# Antibody substitutions at the surface of a HigA antidote protein

The surface this antibody Fv covers is largely helical, with an acidic patch, a cluster of aromatic side chains and some neighbouring loops. It belongs to our target, a HigA family addiction module antidote protein from a Nitrospirota bacterium. All structures and binding effects here are model predictions, and experiments might show otherwise.

Target: MVTIGHLLEHPGVILKEEFMEPLGISQSRLAREIGVSFVRINEIVRRKRGFTPDTAIRVAKYFGNTPQFWLHWQSNYDLQKTLSAHKKEYRRIPSLDHAVGQ

Starting design: VH: QVQLVQSGAEVKKPGASVKVSCRASGYTSRAAANSWVRQAPGQGLEWMGWIYALPGFLDYSQKLQGRVTMTTDTSTNTVYMELRTLQSDDTAVYYCAREDLVVGPGGGPGHLHVWGQGTTVTVSS VL: DVVMTQSPLSLPVTLGQPASISCRSSQSLDDFLGYTALNWFQQGPGQSPRRLIYKASNRASGVPDRFSGSGSGTDFTLKISRVEAEDVGVYYCMQNRYSPSTFGGGTKVEIK

Structure prediction before any mutation:
């Protein structure tokens, strides 16, 4: 199964480091070309704002990948972060099979 | 220039497992996707599944669900494919393929930019 | 699953002449964003596959311009304008719009 040794990087960092920087695309250029505010892009790359479906669609259209790539990255980042922060609490939740038998 | 180097050939008996490694040399993206494709002797290509290098997104062919596990080790730039409960019709050359940027629509990575050399797995009684 | 049908299955060609391979999908490979999820690969004798075309018509890096892809929806074509000896092998189309990704049955190109 998947190795979960480290928290995923925020998708905004992936956008900046794996897409924008290699292609020479500035935050202001990206914001202008996909029709969103500079603040939205800036907060995403600074890990302050997540990808919404709207942002995922716009960014995917621009770079030629899929909205699903960005949304899956975002949801897995959030899931891993949440699991890591509350592990003991989640381990106490019974599974239906165990709850029924006891 | 990314190259993919796979582990060596394996001979297995029915019921056994095989774990094939695929190591990327050179620079690779944290957004890379790795796919596994197999080719039975004299046959065409069959997609087995894909896995992203970091986030653990994966999808397996439904035909192989329950028997296949794909994992990554980002510290060594290596992906693994383990196929369990081998049968004779699992005899094939197993290829890994890698894509550093996911481009295009669909259910997963499909550009398969770089291919490994293949790993022959023979399953015989 | 999306069925990918290639024709012909075998294509003997004369060096320097054009070659054309057809691929048809059981469902449209065009998406809402305007991309077409159709790829072409070539597998030379005894070799790993290599990518030729992605998004129906985009040549991969290092692929000679004698190769071209075209088509949309369900009908796709790979053309080789002038076949060279190194072009022998089996050509596969593949869709990556729907899970599972599926390949065509292959077209064997050989020099007659």
């Amino acid at each position: 199964m998947v190795t979960i040794g480290h928290l995923l990087e925020h998708p905004g960092v992936i956008l900046k480091e794996e897409f924008m920087e290699p292609l020479g695309i500035s935050q202001s250029r990206l914001a202008r070309e996909i029709g969103v505010s500079f603040v939205r892009i800036n907060e995403i790359v600074r890990r302050k704002r997540g990808f919404t479906p709207d942002t995922a669609i716009r960014v995917a259209k621009y770079f030629g990948n899929t909205p699903q790539f960005w949304l899956h990255w975002q949801s897995n980042y959030d899931l891993q972060k949440t699991l890591s922060a509350h592990k003991k609490e989640y381990r106490r939740i019974p599974s239906l099979d165990h709850a029924v038998g006891q | 220039q990314v190259q993919l180097v796979q582990s060596g050939a394996e001979v297995k008996k029915p019921g056994a497992s095989v774990k094939v490694s695929c190591r990327a040399s050179g620079y690779t993206s944290r957004a890379a996707a790795n796919s596994w494709v197999r080719q039975a002797p004299g046959q065409g290509l069959e997609w087995m599944g894909w896995i992203y290098a970091l986030p653990g997104f994966l999808d397996y062919s439904q035909k192989l669900q329950g028997r296949v596990t794909m994992t990554t080790d980002t510290s060594t730039n290596t992906v693994y494919m383990e196929l369990r409960t081998l049968q004779s019709d699992d005899t094939a050359v197993y290829y890994c393929a890698r894509e550093d940027l996911v481009v295009g629509p669909g259910g997963g990575p499909g550009h398969l930019h770089v291919w490994g050399q293949g790993t022959t797995v023979t399953v015989s009684s | 699953d999306v069925v990918m049908t290639q024709s012909p299955l075998s294509l003997p060609v004369t060096l320097g002449q054009p070659a054309s391979i057809s691929c048809r999908s059981s469902q449209s490979l065009d998406d809402f964003l305007g991309y077409t999820a159709l790829n072409w690969f070539q597998q030379g004798p005894g070799q790993s596959p290599r990518r030729l075309i992605y998004k129906a018509s985009n040549r991969a890096s290092g692929v000679p311009d004698r190769f071209s892809g075209s088509g949309s929806g369900t009908d796709f074509t790979l053309k080789i304008s002038r076949v060279e000896a190194e072009d022998v092998g089996v050509y596969y189309c593949m869709q990556n719009r729907y899970s599972p990704s599926t390949f065509g049955g292959g077209t064997k190109v050989e020099i007659k």

HC and LC mark the binder's heavy and light chains, each numbered sequentially.

At the start, HC Ser29 hydrogen-bonds to target Glu18, and HC Arg30 forms salt bridges with target Glu17 and Glu18. CDR-H2 lies against target Leu8, Phe69, His72, Trp73 and Asn76, while HC Leu101 meets target Phe19. The light chain hydrogen-bonds to target Lys61 and Gly64.

## Step 1: HC Phe57→Leu

Relative to the running best, HC Phe57→Leu leaves the predicted association about the same. In CDR-H2, phenylalanine rests against target His72, Trp73 and Asn76, whereas the smaller leucine keeps only His72. The contacts do not explain why this loss costs so little. The starting design stays.

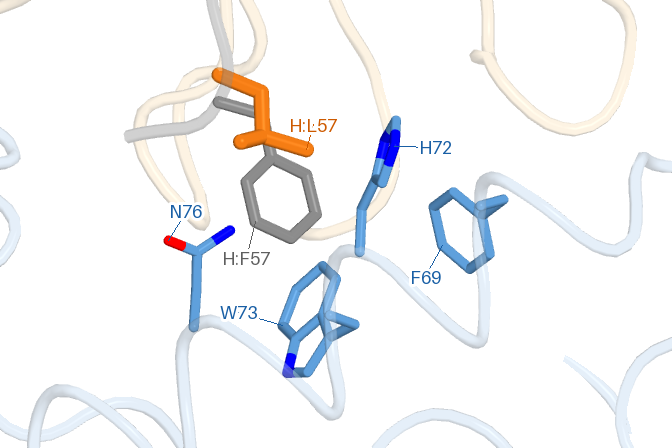
HC Phe57→Leu near target Phe69, His72, Trp73 and Asn76, with the old side chain gray, the new one orange and target residues blue. Throughout, dashed lines are the polar contacts of just the one model drawn; the text follows the consensus of the predictions, so the two can differ.

## Step 2: HC Leu58→Pro and Leu101→Tyr

If HC Leu58→Pro and Leu101→Tyr are made together, binding is likely to be comparable. Leu58 in CDR-H2 grazes target Met1 and Val2, and Leu101 in CDR-H3 sits against target Phe19. The variant cannot be placed reliably, so its contacts are unknown. Neither substitution is kept.

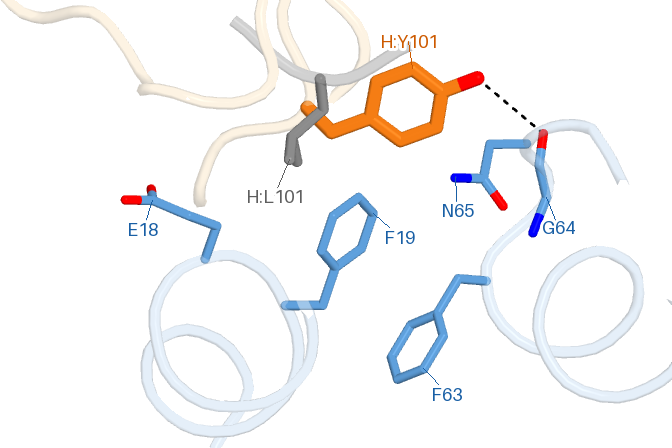
HC Leu101→Tyr near target Glu18, Phe19 and Phe63.

## Step 3: HC Phe57→His

For HC Phe57→His, the prediction is no real difference in affinity. Histidine offers a smaller, more polar ring where phenylalanine meets target His72, Trp73 and Asn76, but the pose is too uncertain to show how it sits. Phe57 remains.

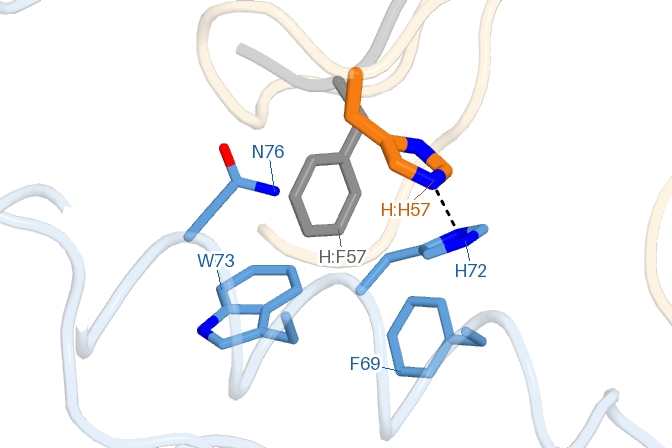
HC Phe57→His near target Phe69, His72, Trp73 and Asn76.

## Step 4: HC Ala31→Leu

The HC Ala31→Leu variant is predicted to engage the target less strongly than the running best. Alanine, in CDR-H1, fits its methyl group against target Phe69. Leucine may be too bulky for that space, though no dependable pose confirms this. Ala31 stays.

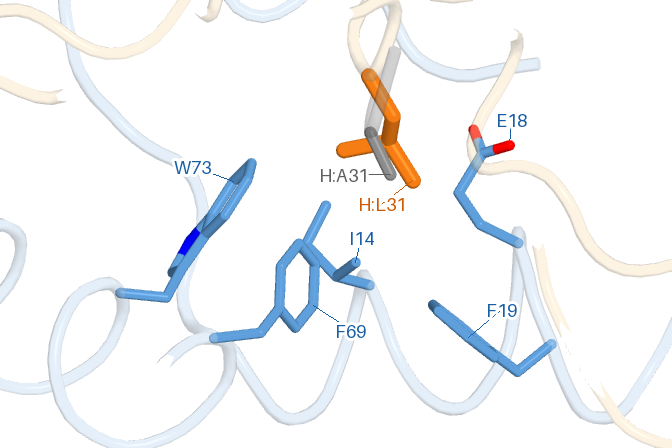
HC Ala31→Leu near target Phe19, Phe69 and Trp73.

## Step 5: HC Ala53→Pro

With HC Ala53→Pro, computed affinity improves. This CDR-H2 alanine has no stable target contact, and proline only brushes target Leu8, but the pose shifts. HC Leu54 now meets target Leu8 and His72, and HC Ala31 reaches target Trp73. Meanwhile, HC Pro55 leaves target Leu8 and Trp73, and HC Phe57 leaves target Asn76.

Proline restricts the backbone, so the benefit plausibly comes from shaping the loop. This variant becomes the running best.

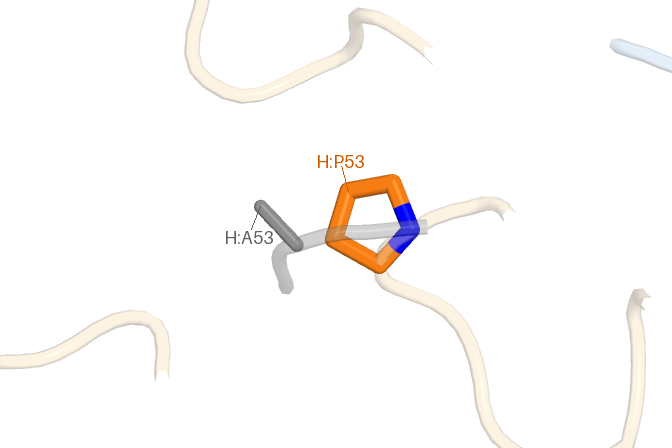
HC Ala53→Pro, with no target residue near enough to draw.

## Step 6: HC Phe57→Asn and Gly104→Tyr

Here the substitutions are HC Phe57→Asn and Gly104→Tyr, and modelled binding worsens. In the running best, Phe57 lies against target Phe69 and His72, while Gly104 in CDR-H3 skims target Phe63 and Gly64. Losing a nonpolar ring or crowding the glycine site could each hurt, but the two are not separated and the new pose is uncertain. Both are dropped.

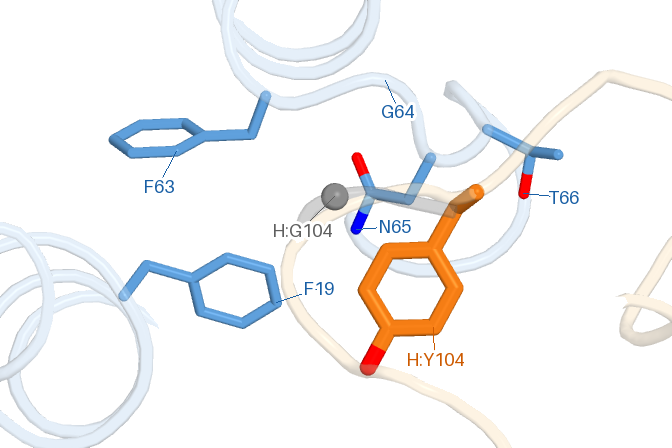
HC Gly104→Tyr, with the variant laid onto the earlier pose, near target Phe63, Gly64 and Asn65.

## Step 7: HC Ser29→Ala and Arg30→Leu

Relative to the running best, HC Ser29→Ala with Arg30→Leu greatly weakens the predicted association. Ser29 hydrogen-bonds to target Glu18, while Arg30 lies along target Ile14 and Glu18 and pairs its charge with Glu17 and Glu18.

No reliable pose emerges, but neither new side chain can make those polar bonds. The acidic patch probably loses its partners, although we cannot divide the cost between the substitutions. Both are discarded.

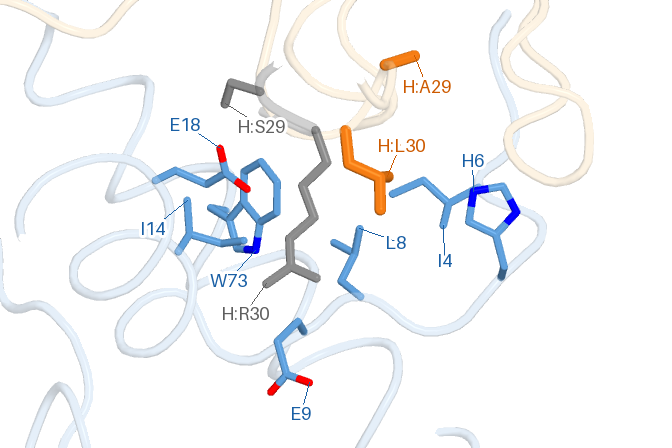
HC Ser29→Ala and Arg30→Leu near target Ile14, Glu18 and Trp73.

## Step 8: HC Gly107→Ala

If HC Gly107→Ala is made, binding is likely to be similar. This CDR-H3 glycine only just reaches target Thr66, and alanine makes no lasting contact. Neighbouring HC Gly106 loses its backbone hydrogen bond to target Gly64, apparently at little cost. The running best is unchanged.

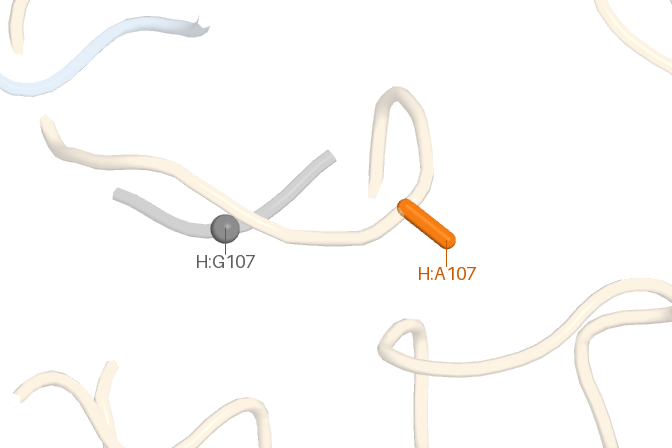
HC Gly107→Ala, with the old binder laid onto the new pose and no target residue near enough to draw.

## Step 9: HC Phe57→Leu with Pro53 in place

For HC Phe57→Leu in this background, the prediction is a loss in affinity. Leucine keeps the contacts with target Phe69 and His72, but CDR-H1 changes. HC Arg30 no longer packs against target Ile14 and Glu18, and HC Ala31 trades target Phe69 for Glu18 and Phe19.

The same substitution is about neutral in step 1, which suggests that its cost depends on how the surrounding loops sit. Phe57 is retained.

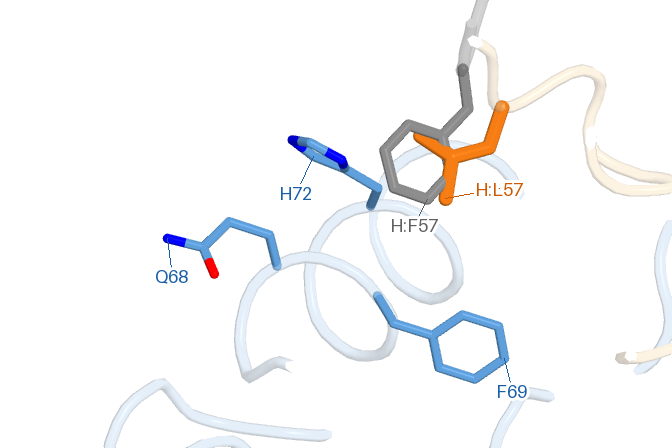
HC Phe57→Leu near target Gln68, Phe69 and His72.

## Step 10: HC Leu54→Tyr

The HC Leu54→Tyr variant is predicted to engage the target far more strongly than the running best. Leucine, in CDR-H2, contacts target Leu8, His72 and Trp73. Tyrosine keeps Leu8 and Trp73 and exchanges His72 for His6. It also hydrogen-bonds to the backbone of target Glu9 and, through its own backbone, to target His6.

Nearby, HC Pro55 and Phe57 gain target Trp73, with Phe57 giving up Phe69, and HC Ala31 moves from target Trp73 to Phe19. Tyrosine seems well suited because its ring covers nonpolar surface while its hydroxyl reaches the exposed backbone of a target loop. This is the new running best.

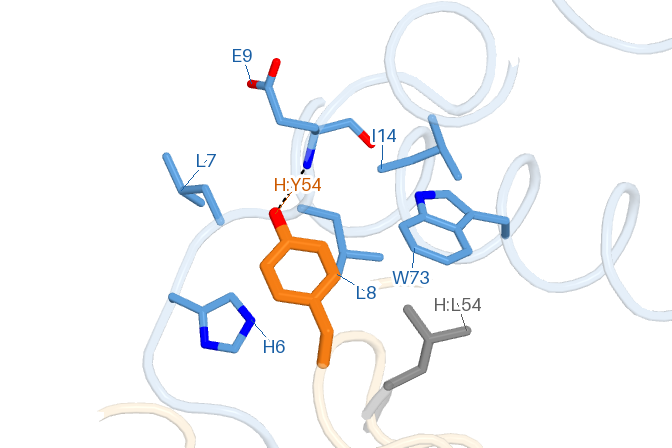
HC Leu54→Tyr, with the old binder laid onto the new pose, near target His6, Leu8, Glu9 and Trp73.

## Step 11: HC Gly56→Pro

With HC Gly56→Pro, computed affinity falls sharply. This CDR-H2 glycine makes a backbone-to-backbone hydrogen bond with target Val2, whereas proline merely rests against Val2. HC Pro55 gains target Leu8, but HC Tyr54 loses its bond to target His6 and HC Phe57 loses target Trp73.

Proline lacks an amide hydrogen and cannot adopt many of glycine's conformations, either of which could disturb the loop. Gly56 stays.

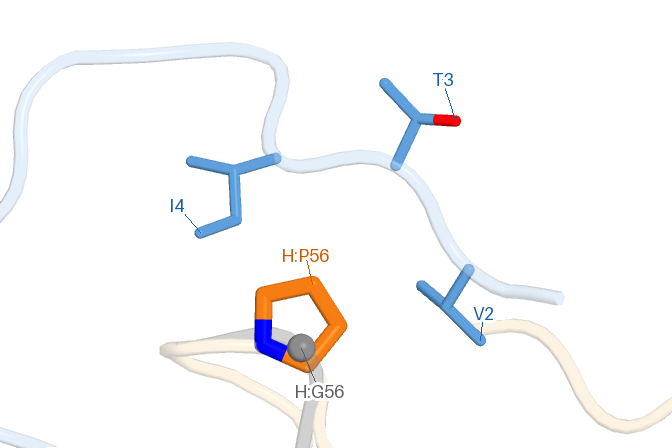
HC Gly56→Pro near target Val2, Thr3 and Ile4.

## Step 12: HC Phe57→Ala and Val103→Pro

We turn to HC Phe57→Ala with Val103→Pro, for which modelled binding is much worse. Phe57 covers target Met1, His72, Trp73 and Asn76, and alanine holds none of them. In CDR-H3, valine hardly reaches target Phe63, while proline nestles against target Phe19, Leu23 and Phe63.

HC Pro55 gains target Leu8, but HC Tyr54 loses its hydrogen bonds to target His6 and Glu9. The CDR-H2 losses seem to outweigh the added packing, though neither substitution is isolated. The pair is dropped.

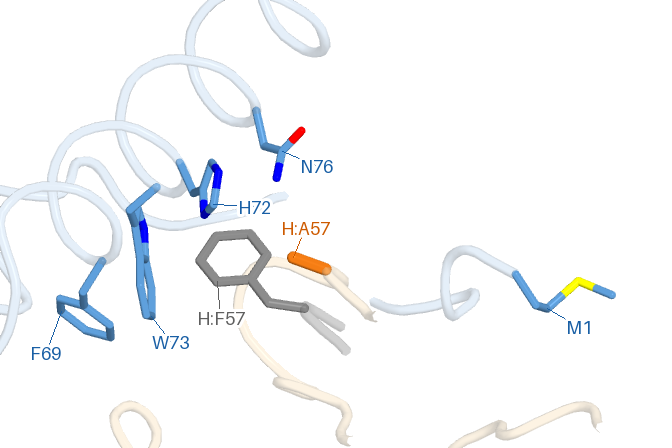
HC Phe57→Ala near target Met1, His72, Trp73 and Asn76.

## Step 13: LC Tyr35→Phe and Ala37→Leu

Relative to the running best, LC Tyr35→Phe with Ala37→Leu strengthens the predicted association. Both lie in CDR-L1. Phenylalanine keeps tyrosine's packing against target Lys61 and Gly64 but gives up the hydrogen bond to the Lys61 backbone. Neither residue at LC position 37 touches the target consistently.

The contacts do not account for the gain, and neither substitution can take the credit alone. Both are carried forward.

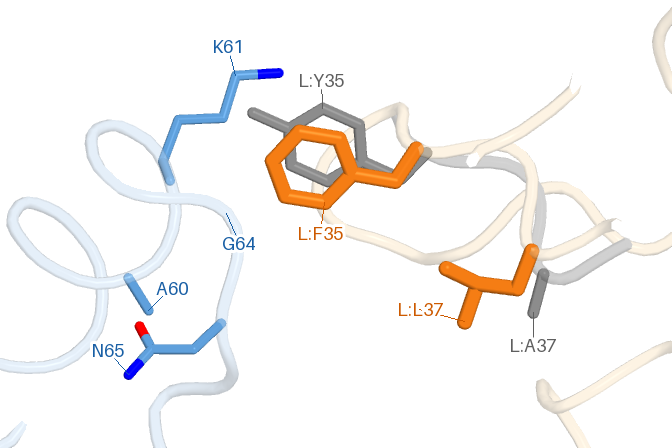
LC Tyr35→Phe and Ala37→Leu near target Ala60, Lys61, Gly64 and Asn65.

## Step 14: HC Leu58→Thr

If HC Leu58→Thr is made, binding is likely to be far poorer. Leucine now packs against target Val2. The shorter, more polar threonine has no stable contact, and the pose shifts.

This hydrophobic contact may help seat the current design. Proline here, paired with another substitution in step 2, is about neutral, but at that stage Leu58 only grazes the target. Leu58 is kept.

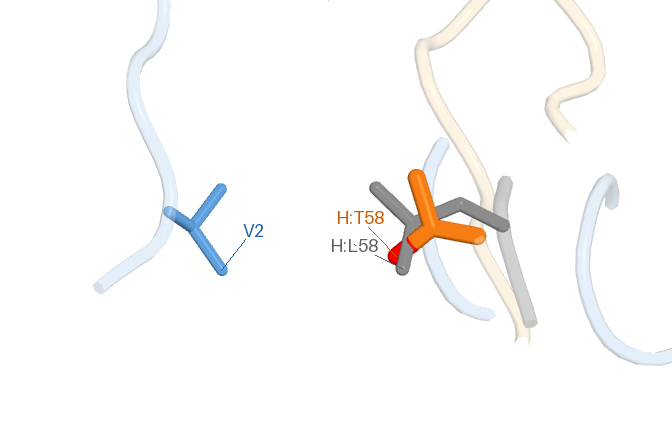
HC Leu58→Thr near target Val2.

## Step 15: LC Leu33→Ile

For LC Leu33→Ile, the prediction is no real change in affinity. Leucine, in CDR-L1, contacts target Ala60, Lys61 and Pro67. Isoleucine packs only against Pro67 but preserves the hydrogen bond from the binder's backbone to target Lys61, which may be why it is tolerated. The running best stands.

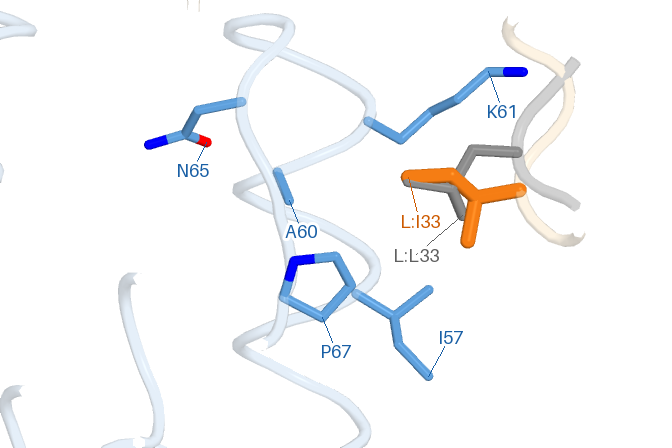
LC Leu33→Ile near target Ala60, Lys61 and Pro67.

## The overall best design

The best design comes from step 13 and carries HC Ala53→Pro, HC Leu54→Tyr, LC Tyr35→Phe and LC Ala37→Leu. It is predicted to bind far better than the start, with a confidently modelled interface.

Final design: VH: QVQLVQSGAEVKKPGASVKVSCRASGYTSRAAANSWVRQAPGQGLEWMGWIYPYPGFLDYSQKLQGRVTMTTDTSTNTVYMELRTLQSDDTAVYYCAREDLVVGPGGGPGHLHVWGQGTTVTVSS VL: DVVMTQSPLSLPVTLGQPASISCRSSQSLDDFLGFTLLNWFQQGPGQSPRRLIYKASNRASGVPDRFSGSGSGTDFTLKISRVEAEDVGVYYCMQNRYSPSTFGGGTKVEIK

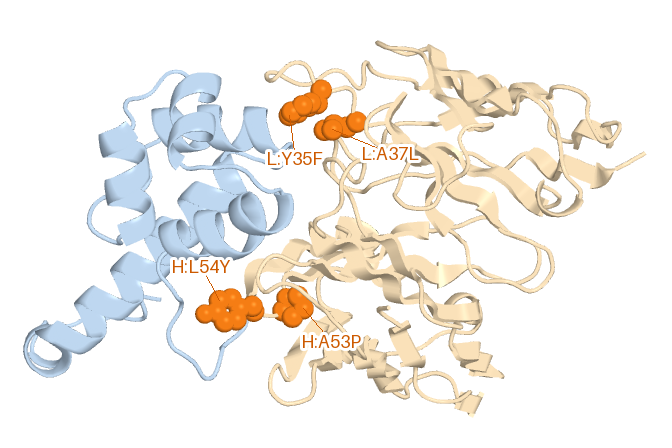
The whole final complex, with the target pale blue, the binder pale orange and side chains that differ from the start as orange spheres.

## What this target wants from a binder

The predictions favor a CDR-H2 fitted to the target's N-terminal loop and the helix bearing Trp73. That means proline at HC 53, tyrosine at HC 54 for both packing and hydrogen bonding, and glycine at HC 56. Once the loop is seated this way, they favor phenylalanine at HC 57 against target His72 and Trp73, and leucine at HC 58 against target Val2.

At target Glu17 and Glu18, they favor keeping a hydrogen-bonding side chain at HC 29 together with a positive one at HC 30, beside a small residue at HC 31. Around target Lys61 and Pro67, leucine or isoleucine serves at LC 33, and LC Phe35 and Leu37 are favored as a pair.

The predictions argue against making HC 29 and 30 both nonpolar, or placing leucine at HC 31, proline at HC 56 or threonine at HC 58. They also caution against shrinking HC Phe57 once Pro53 is present, even if it seems harmless in the starting design.